# Designing a minibinder against an archaeal 4VR domain

The target is a 4-vinyl reductase 4VR domain-containing protein from Archaea.

Target sequence: MSPDDRNIRITQHELREIKEIYQSVMNLAANGLFFRAGQVIGRDLAKRAEDQGGNYLAVAADILVEEGWVSSAELDREQVKVEGCIEVVRGSDRSCNMLRGILAEIYARHYETKLFCHEVECAGSGSPKCTFQIRKGVL

Starting binder sequence: NKEELEKVKEELISYLKNKQFKEAEDNLIMLQDEFPDYFFAIMVLYKLLEALMAGKKISEKKIRSIVKKVIKKLQ

A model of the two together, with the target as the first chain:
Amino acid sequence: MSPDDRNIRITQHELREIKEIYQSVMNLAANGLFFRAGQVIGRDLAKRAEDQGGNYLAVAADILVEEGWVSSAELDREQVKVEGCIEVVRGSDRSCNMLRGILAEIYARHYETKLFCHEVECAGSGSPKCTFQIRKGVL
Amino acid sequence: NKEELEKVKEELISYLKNKQFKEAEDNLIMLQDEFPDYFFAIMVLYKLLEALMAGKKISEKKIRSIVKKVIKKLQ
Repeated sequence: MSPDDRNIRITQHELREIKEIYQSVMNLAANGLFFRAGQVIGRDLAKRAEDQGGNYLAVAADILVEEGWVSSAELDREQVKVEGCIEVVRGSDRSCNMLRGILAEIYARHYETKLFCHEVECAGSGSPKCTFQIRKGVL
Repeated sequence: NKEELEKVKEELISYLKNKQFKEAEDNLIMLQDEFPDYFFAIMVLYKLLEALMAGKKISEKKIRSIVKKVIKKLQ
């Protein structure tokens, strides 16, 4: 068994600035890489949620809140609603690309199949919450 | 699955033609996730999307040609 990984802390501002560097270089393609980065994080998060036991989706939601991704999360069968997503940018209708990569992996482990996560409502555009839909992949 | 790629191709062309840029971007993210080794080929589609979002006039024939060429590389 490997020793536990050490964690670092970054602020919401620092995360936003880092993402903007990549967006300034790659424009929209950066968003696809942020989704993939979220998948890396989500694979580990999902494993920890499963290993903890109990209600898997409820535990995963608790970990998302504890680790600062969101202020609250409701993980239903194929829909997720969150408040306070760290990635929300006011004026943007779709900015939570890392979070939806995390969610895609949480649900992929739950249903044992590859899944995608689409953001269908965003707090950056004035909605009270970010809403995500879990869907099958195109392939 | 070649049948699914053909469907994605037609959906993407439709989204780009009809200026449904959010839907087009989601398709590109899904393609990038399904074909991680083809990032640079898929970047061509991101550049097409960016040009259309910036208001560049690109004919449907050219949109179709570009998308078809990239999708063929994924097969």

Every structure and outcome here comes from computer prediction, not from laboratory measurement.

## Mutant 1: L5→Q

Does L5→Q enhance predicted binding to the target?

Prediction: No, binding is essentially unaltered. L5, in the binder's first helix, rests against the target's terminal residue, L139. The more polar glutamine finds no lasting partner, which suggests that this hydrophobic contact is dispensable. The parent sequence, meaning the best design so far, keeps L5.

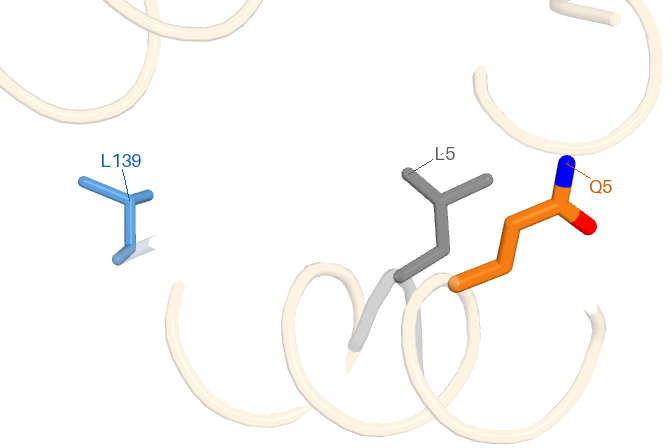
L5→Q beside target L139, with the old side chain gray, the new one orange and target residues blue. These views use one predicted model apiece and draw its polar contacts as dashes; the text follows the consensus of the predictions, so the two can differ.

## Mutant 2: F39→I

Could F39→I give the binder a tighter hold in the model?

Prediction: No, the hold stays similar. The ring of F39, in the binder's third helix, lies on a hydrophobic patch formed by target M26, A29 and L33. The smaller isoleucine loses steady contact with the patch, at no apparent cost. F39 stays.

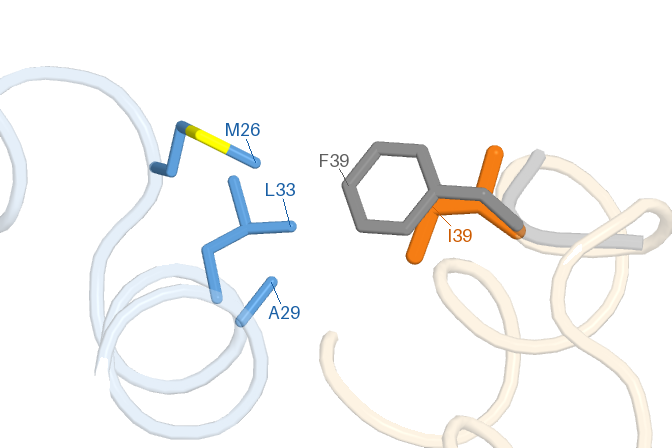
F39→I with target M26, A29 and L33.

## Mutant 3: E4→K

Does E4→K give better predicted affinity than the parent sequence has?

Prediction: No, about equal affinity. In the binder's first helix, glutamate and lysine both lean on target L139. A leucine offers no charge to pair with, which may be why reversing the charge matters so little. The edit is not kept.

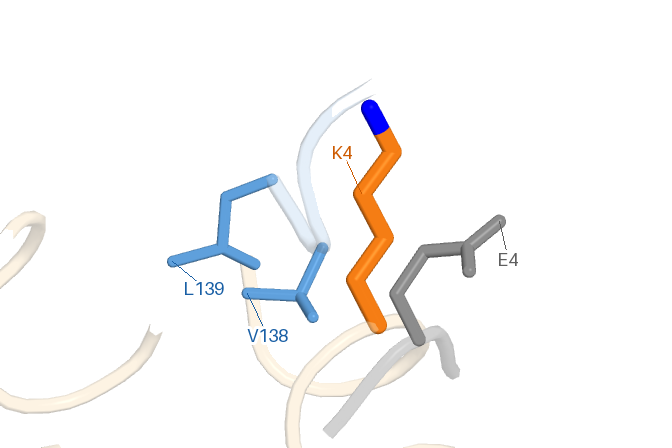
E4→K near target V138 and L139.

## Mutant 4: E34→Q

Does E34→Q compromise modelled binding?

Prediction: No, binding is intact, at about the same level. E34, in the binder's second helix, touches target K114 and L139. The neutral glutamine keeps L139 but leaves K114, and nearby contacts rearrange. The negative charge seems unnecessary here, but removing it gains nothing, so E34 remains.

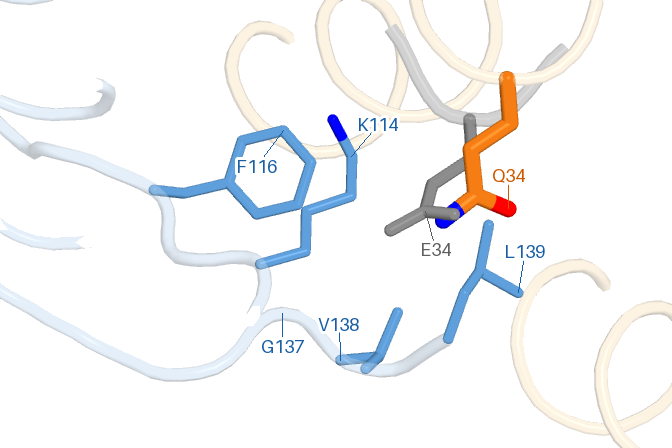
E34→Q among target K114, F116, G137, V138 and L139.

## Mutant 5: F39→L

Can I order F39→L without expecting to lose binding?

Prediction: Yes, binding should hold steady. Like isoleucine, leucine at this third-helix position fails to maintain the ring's contacts with target M26, A29 and L33. Together the two mutants suggest that the interface depends little on this aromatic group. The parent sequence is unchanged.

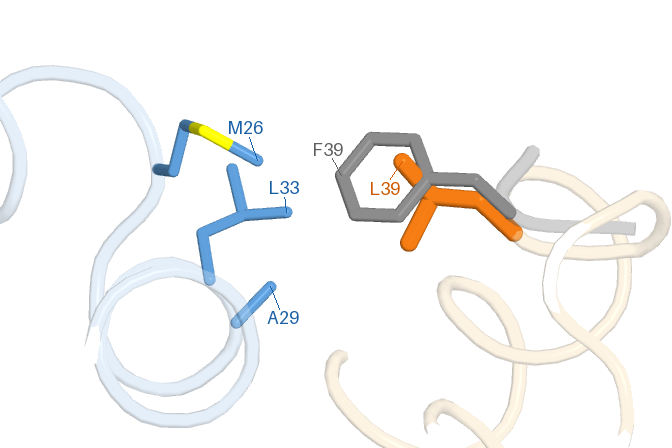
F39→L with target M26, A29 and L33.

## Mutant 6: E50→W

Is E50→W positive, negative or null for computed affinity?

Prediction: Negative, most likely, and by a wide margin. E50, in the binder's third helix, sits against target N27 and L28 and hydrogen-bonds to the L28 backbone. Tryptophan touches target M26 and N27 but loses that bond.

Farther away, binder K22 and D33 lose hydrogen bonds to target R94 and Q39, while binder E34 gains one to the V138 backbone. The bulky ring may both remove an anchor and shift the binder. E50 is retained.

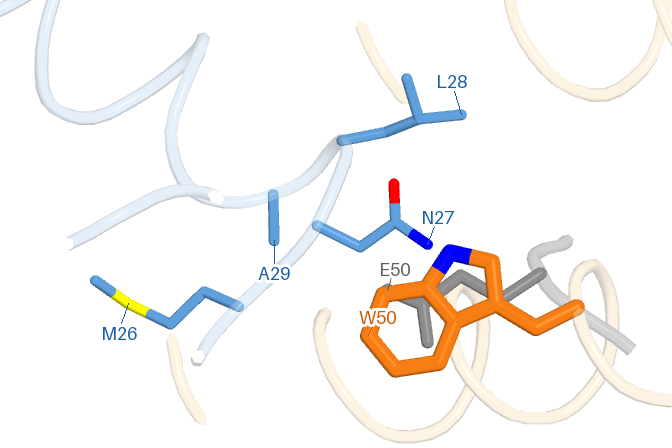
E50→W beside target M26, N27, L28 and A29.

## Mutant 7: K22→D

Does K22→D enhance the binder's predicted binding?

Prediction: Yes, it enhances binding. K22, in the binder's second helix, forms a salt bridge with target D93, lies against target R94 and hydrogen-bonds to its backbone. Aspartate instead forms a salt bridge with R94, despite bringing a like charge close to D93.

Removing a positive charge from beside that arginine plausibly helps, though this mutant cannot separate that effect from the new pairing. K22→D enters the parent sequence.

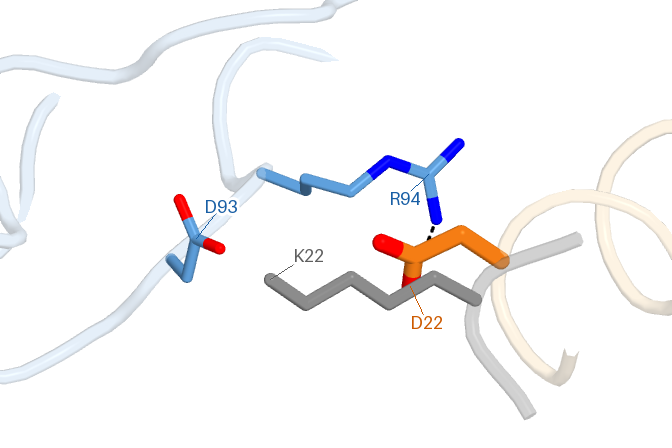
K22→D with target D93 and R94.

## Mutant 8: M30→E

Could M30→E tighten the modelled hold on the target?

Prediction: Yes, a tighter hold. M30, in the binder's second helix, nestles against target F116, G137 and V138. Glutamate still lies on F116 and adds hydrogen bonds to target H118 and the V138 backbone. Binder D22 also picks up a hydrogen bond to the target R94 backbone.

The site appears to suit a side chain that combines a short hydrocarbon stem with a hydrogen-bonding tip. M30→E is carried forward.

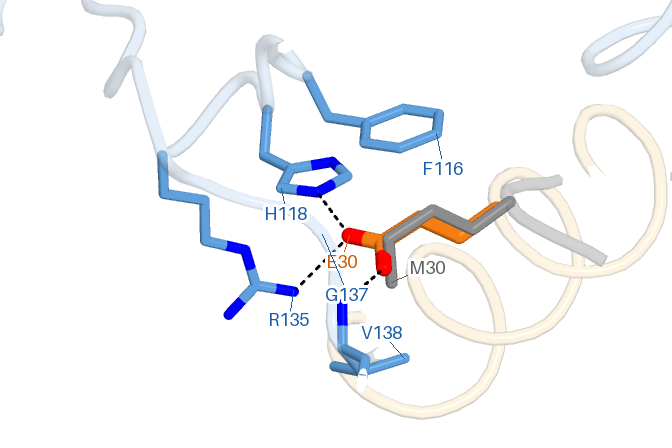
M30→E among target F116, H118, R135, G137 and V138.

## Mutant 9: M43→Y

Does M43→Y improve on the parent sequence's predicted affinity?

Prediction: No, about equal affinity. M43, in the binder's third helix, only grazes target M26 and A29, whereas tyrosine settles against both. As with binder position 39, the extent of contact with this patch seems to matter little. M43 stays.

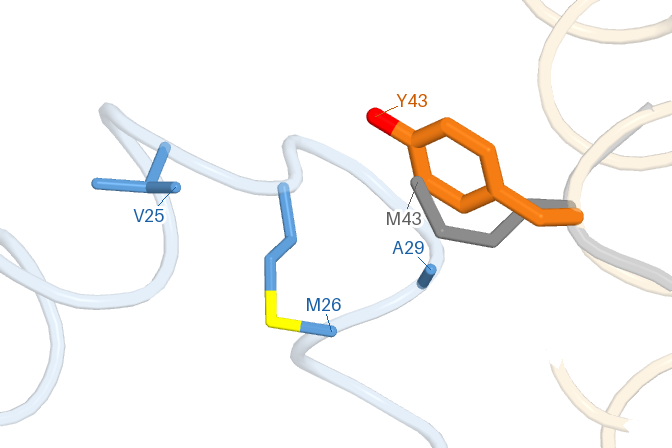
M43→Y near target V25, M26 and A29.

## Mutant 10: E25→D

Does E25→D compromise predicted binding?

Prediction: Yes, binding is severely compromised. E25, in the binder's second helix, hydrogen-bonds to target N31. Aspartate has the same charge but is one carbon shorter, and it gives up N31 for a salt bridge with target R94. Binder L5 also comes away from target L139.

Reaching N31 probably matters more than adding a partner for R94, which binder D22 and D26 already engage. The parent sequence keeps E25.

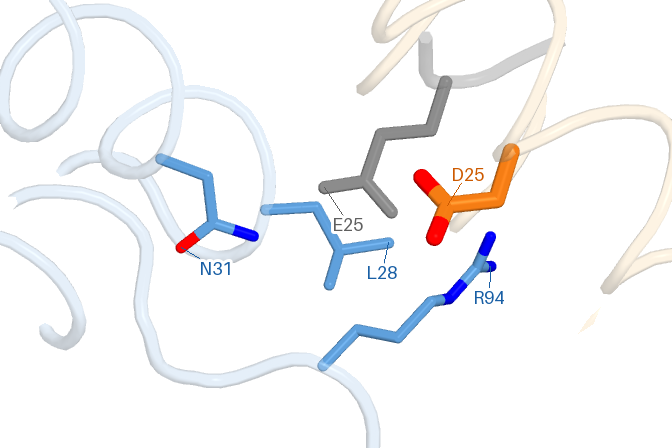
E25→D with target L28, N31 and R94.

## Mutant 11: Q32→L

Can I order Q32→L and expect binding to be preserved?

Prediction: No, binding likely drops. Q32, in the binder's second helix, lies over target G32, and so does leucine. Binder K7 and P36 even gain contact with target V138 and R36, so the contacts do not explain the decline. A branched, nonpolar side chain may fit poorly over this glycine. The edit is dropped.

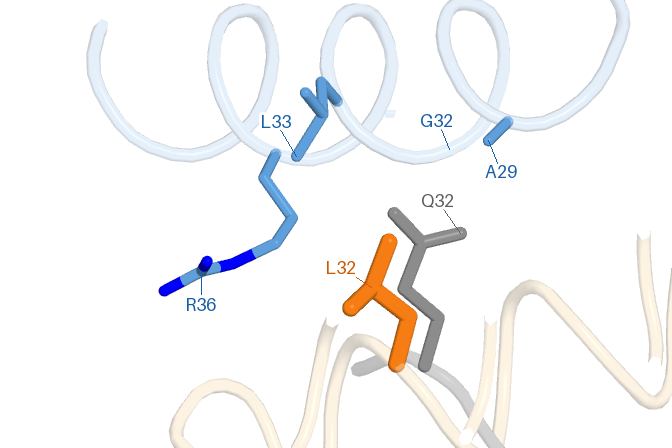
Q32→L with target A29, G32, L33 and R36.

## Mutant 12: E30→R

How does E30→R rate for computed affinity: positive, negative or null?

Prediction: Strongly negative, most likely. In the binder's second helix, arginine keeps contact with target F116 but loses the glutamate's hydrogen bonds to target H118 and the V138 backbone, bonding to the K136 backbone instead. Binder D22 also loses its hydrogen bond to the target R94 backbone.

A long, positive side chain probably sits badly near target R135, which fits the order seen here: glutamate, then methionine, then arginine. E30 stays.

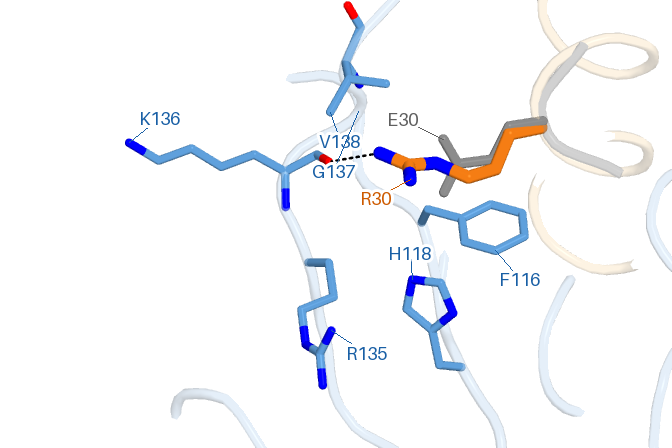
E30→R among target F116, H118, R135, K136, G137 and V138.

## Mutant 13: D22→W

Does D22→W enhance binding in the model?

Prediction: No, binding is about the same. Tryptophan, in the binder's second helix, gives up the salt bridge with target R94 and removes the like charge next to target D93. It keeps the hydrogen bond to the R94 backbone and spreads across D93, R94 and V120.

An acid is therefore not essential here. Broader packing may replace the salt bridge, or the earlier gain may come mainly from removing lysine. D22 remains.

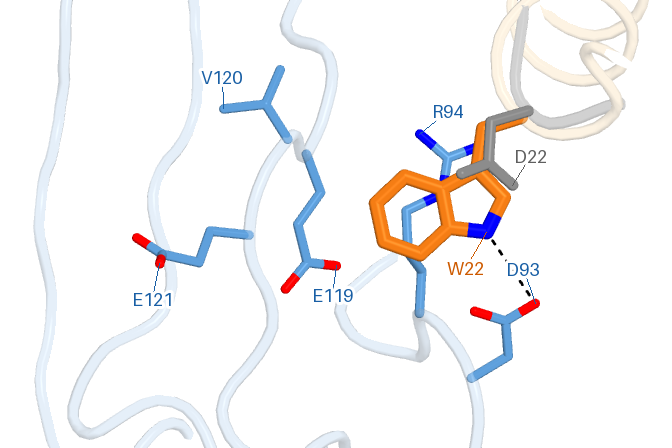
D22→W with target D93, R94, E119, V120 and E121.

## Mutant 14: Q32→I

Could Q32→I give a tighter predicted hold?

Prediction: No, a looser hold. Isoleucine, in the binder's second helix, keeps the contact with target G32 and adds one with R36. Elsewhere the binder gains contacts, although its L5 leaves target L139.

Again the contacts offer no clear cause. Since leucine also falls short, glutamine's polarity or unbranched stem may suit this spot better. Q32 is retained.

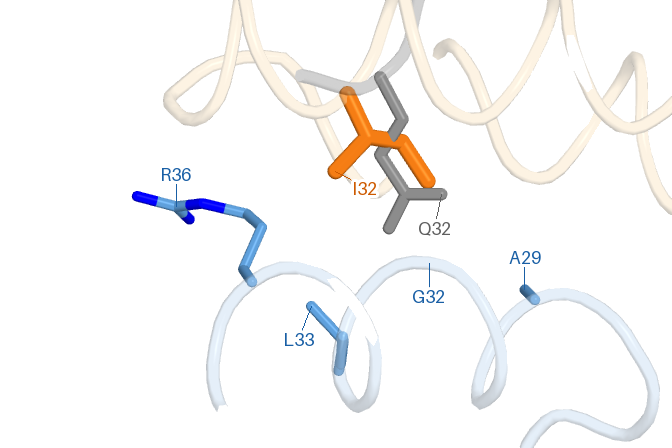
Q32→I with target A29, G32, L33 and R36.

## Mutant 15: E50→Y

Does E50→Y give better modelled affinity than the parent sequence has?

Prediction: No, far poorer affinity. Tyrosine, in the binder's third helix, still touches target N27 and L28 and even hydrogen-bonds to N27, but the glutamate's bond to the L28 backbone is gone. Binder D22 also loses its hydrogen bond to the target R94 backbone.

Both aromatic replacements lose the L28 bond, pointing to it as an anchor, though their bulk could share the blame. E50 stays.

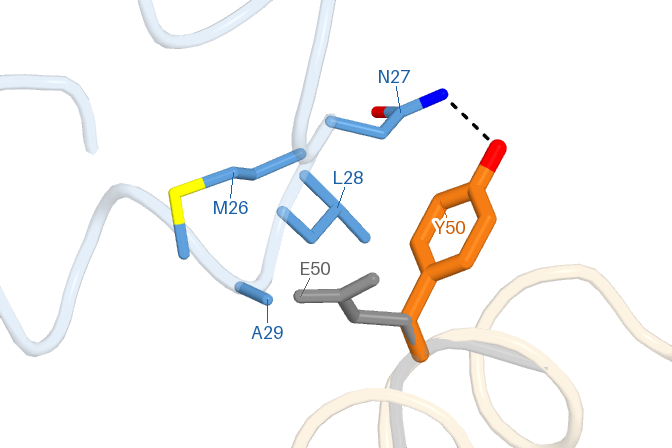
E50→Y with target M26, N27, L28 and A29, the old binder laid onto the new pose.

## Mutant 16: D33→S

Does D33→S compromise computed binding?

Prediction: It doesn't; it strengthens it. D33, in the binder's second helix, hydrogen-bonds to target Q39, forms a salt bridge with K114 and touches F116. Serine keeps the Q39 bond, leaves K114 and F116, and rests on target F35. Binder D26 and I29 now reach target F116, and I29 also meets N31.

A small, neutral side chain may let the helix settle closer to the target's aromatic residues, outweighing the lost salt bridge. D33→S joins the parent sequence.

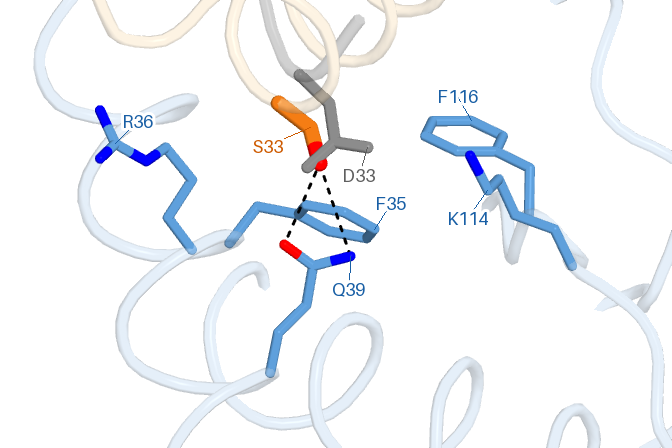
D33→S among target F35, R36, Q39, K114 and F116.

## Mutant 17: E4→K

Can I order E4→K in the current parent sequence without expecting to lose binding?

Prediction: Yes, binding should hold steady. As in mutant 3, lysine in the binder's first helix leans on target L139 just as glutamate does. The position still seems indifferent to the sign of its charge, and E4 stays.

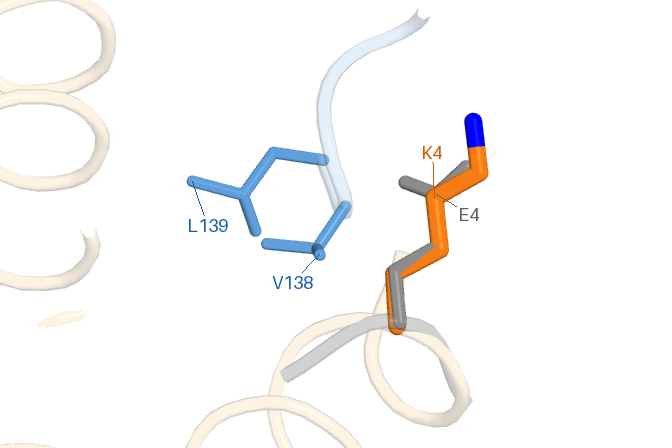
E4→K beside target V138 and L139.

## Mutant 18: E11→D

Would E11→D be positive, negative or null for predicted affinity?

Prediction: Null, most likely. E11, in the binder's first helix, only brushes target V138, and the shorter aspartate has no lasting contact with the target. Binder E30 also slips off target G137. Neither contact appears to contribute much, and the edit is not kept.

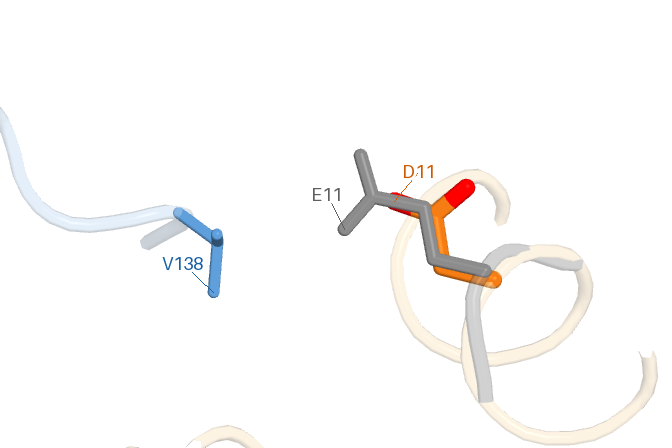
E11→D near target V138.

## The resulting design

The best design is mutant 16, which carries K22→D, M30→E and D33→S, all in the second helix. It is predicted to bind far better than the starting binder, and its interface is modelled with confidence.

Final binder sequence: NKEELEKVKEELISYLKNKQFDEAEDNLIELQSEFPDYFFAIMVLYKLLEALMAGKKISEKKIRSIVKKVIKKLQ

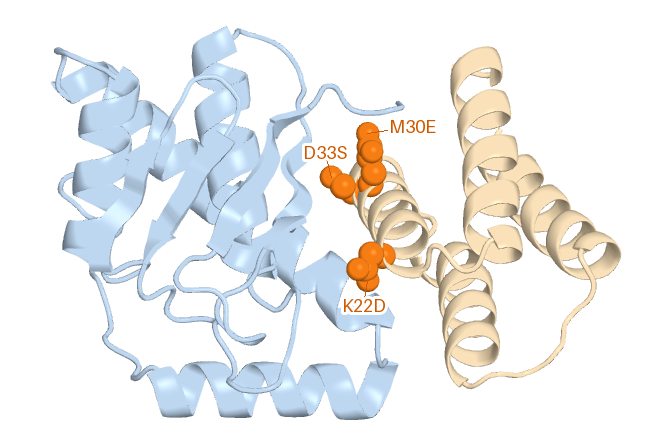
The whole final complex, with the target pale blue, the binder pale orange and the side chains that differ from the start shown as orange spheres.

## What does this target want from a binder?

The predictions favor an interface carried by the binder's second helix, with acidic side chains facing the target's arginines. In the final model, binder D26 pairs with target R94 and R100, though no mutant tests it. Binder E30 pairs with target R135, rests on F116 and hydrogen-bonds to the V138 backbone. Position 22 does well with aspartate or tryptophan beside target R94.

They also favor polar groups with the right reach: glutamate at binder position 25 for target N31, glutamate at 50 in the third helix for the target L28 backbone, and a small serine at 33 for target Q39. Glutamine is preferred at 32, over target G32. Binder I29, Y46 and L49 supply hydrophobic packing but are untested, while the edits at 4, 5, 11, 34, 39 and 43 make little predicted difference.

The choices to avoid, according to the predictions, are lysine at binder position 22, arginine at 30, a shortened acid at 25, leucine or isoleucine at 32, and large aromatic rings at 50. Extra contacts or a new salt bridge do not by themselves improve predicted binding, particularly when they displace a well-placed hydrogen bond.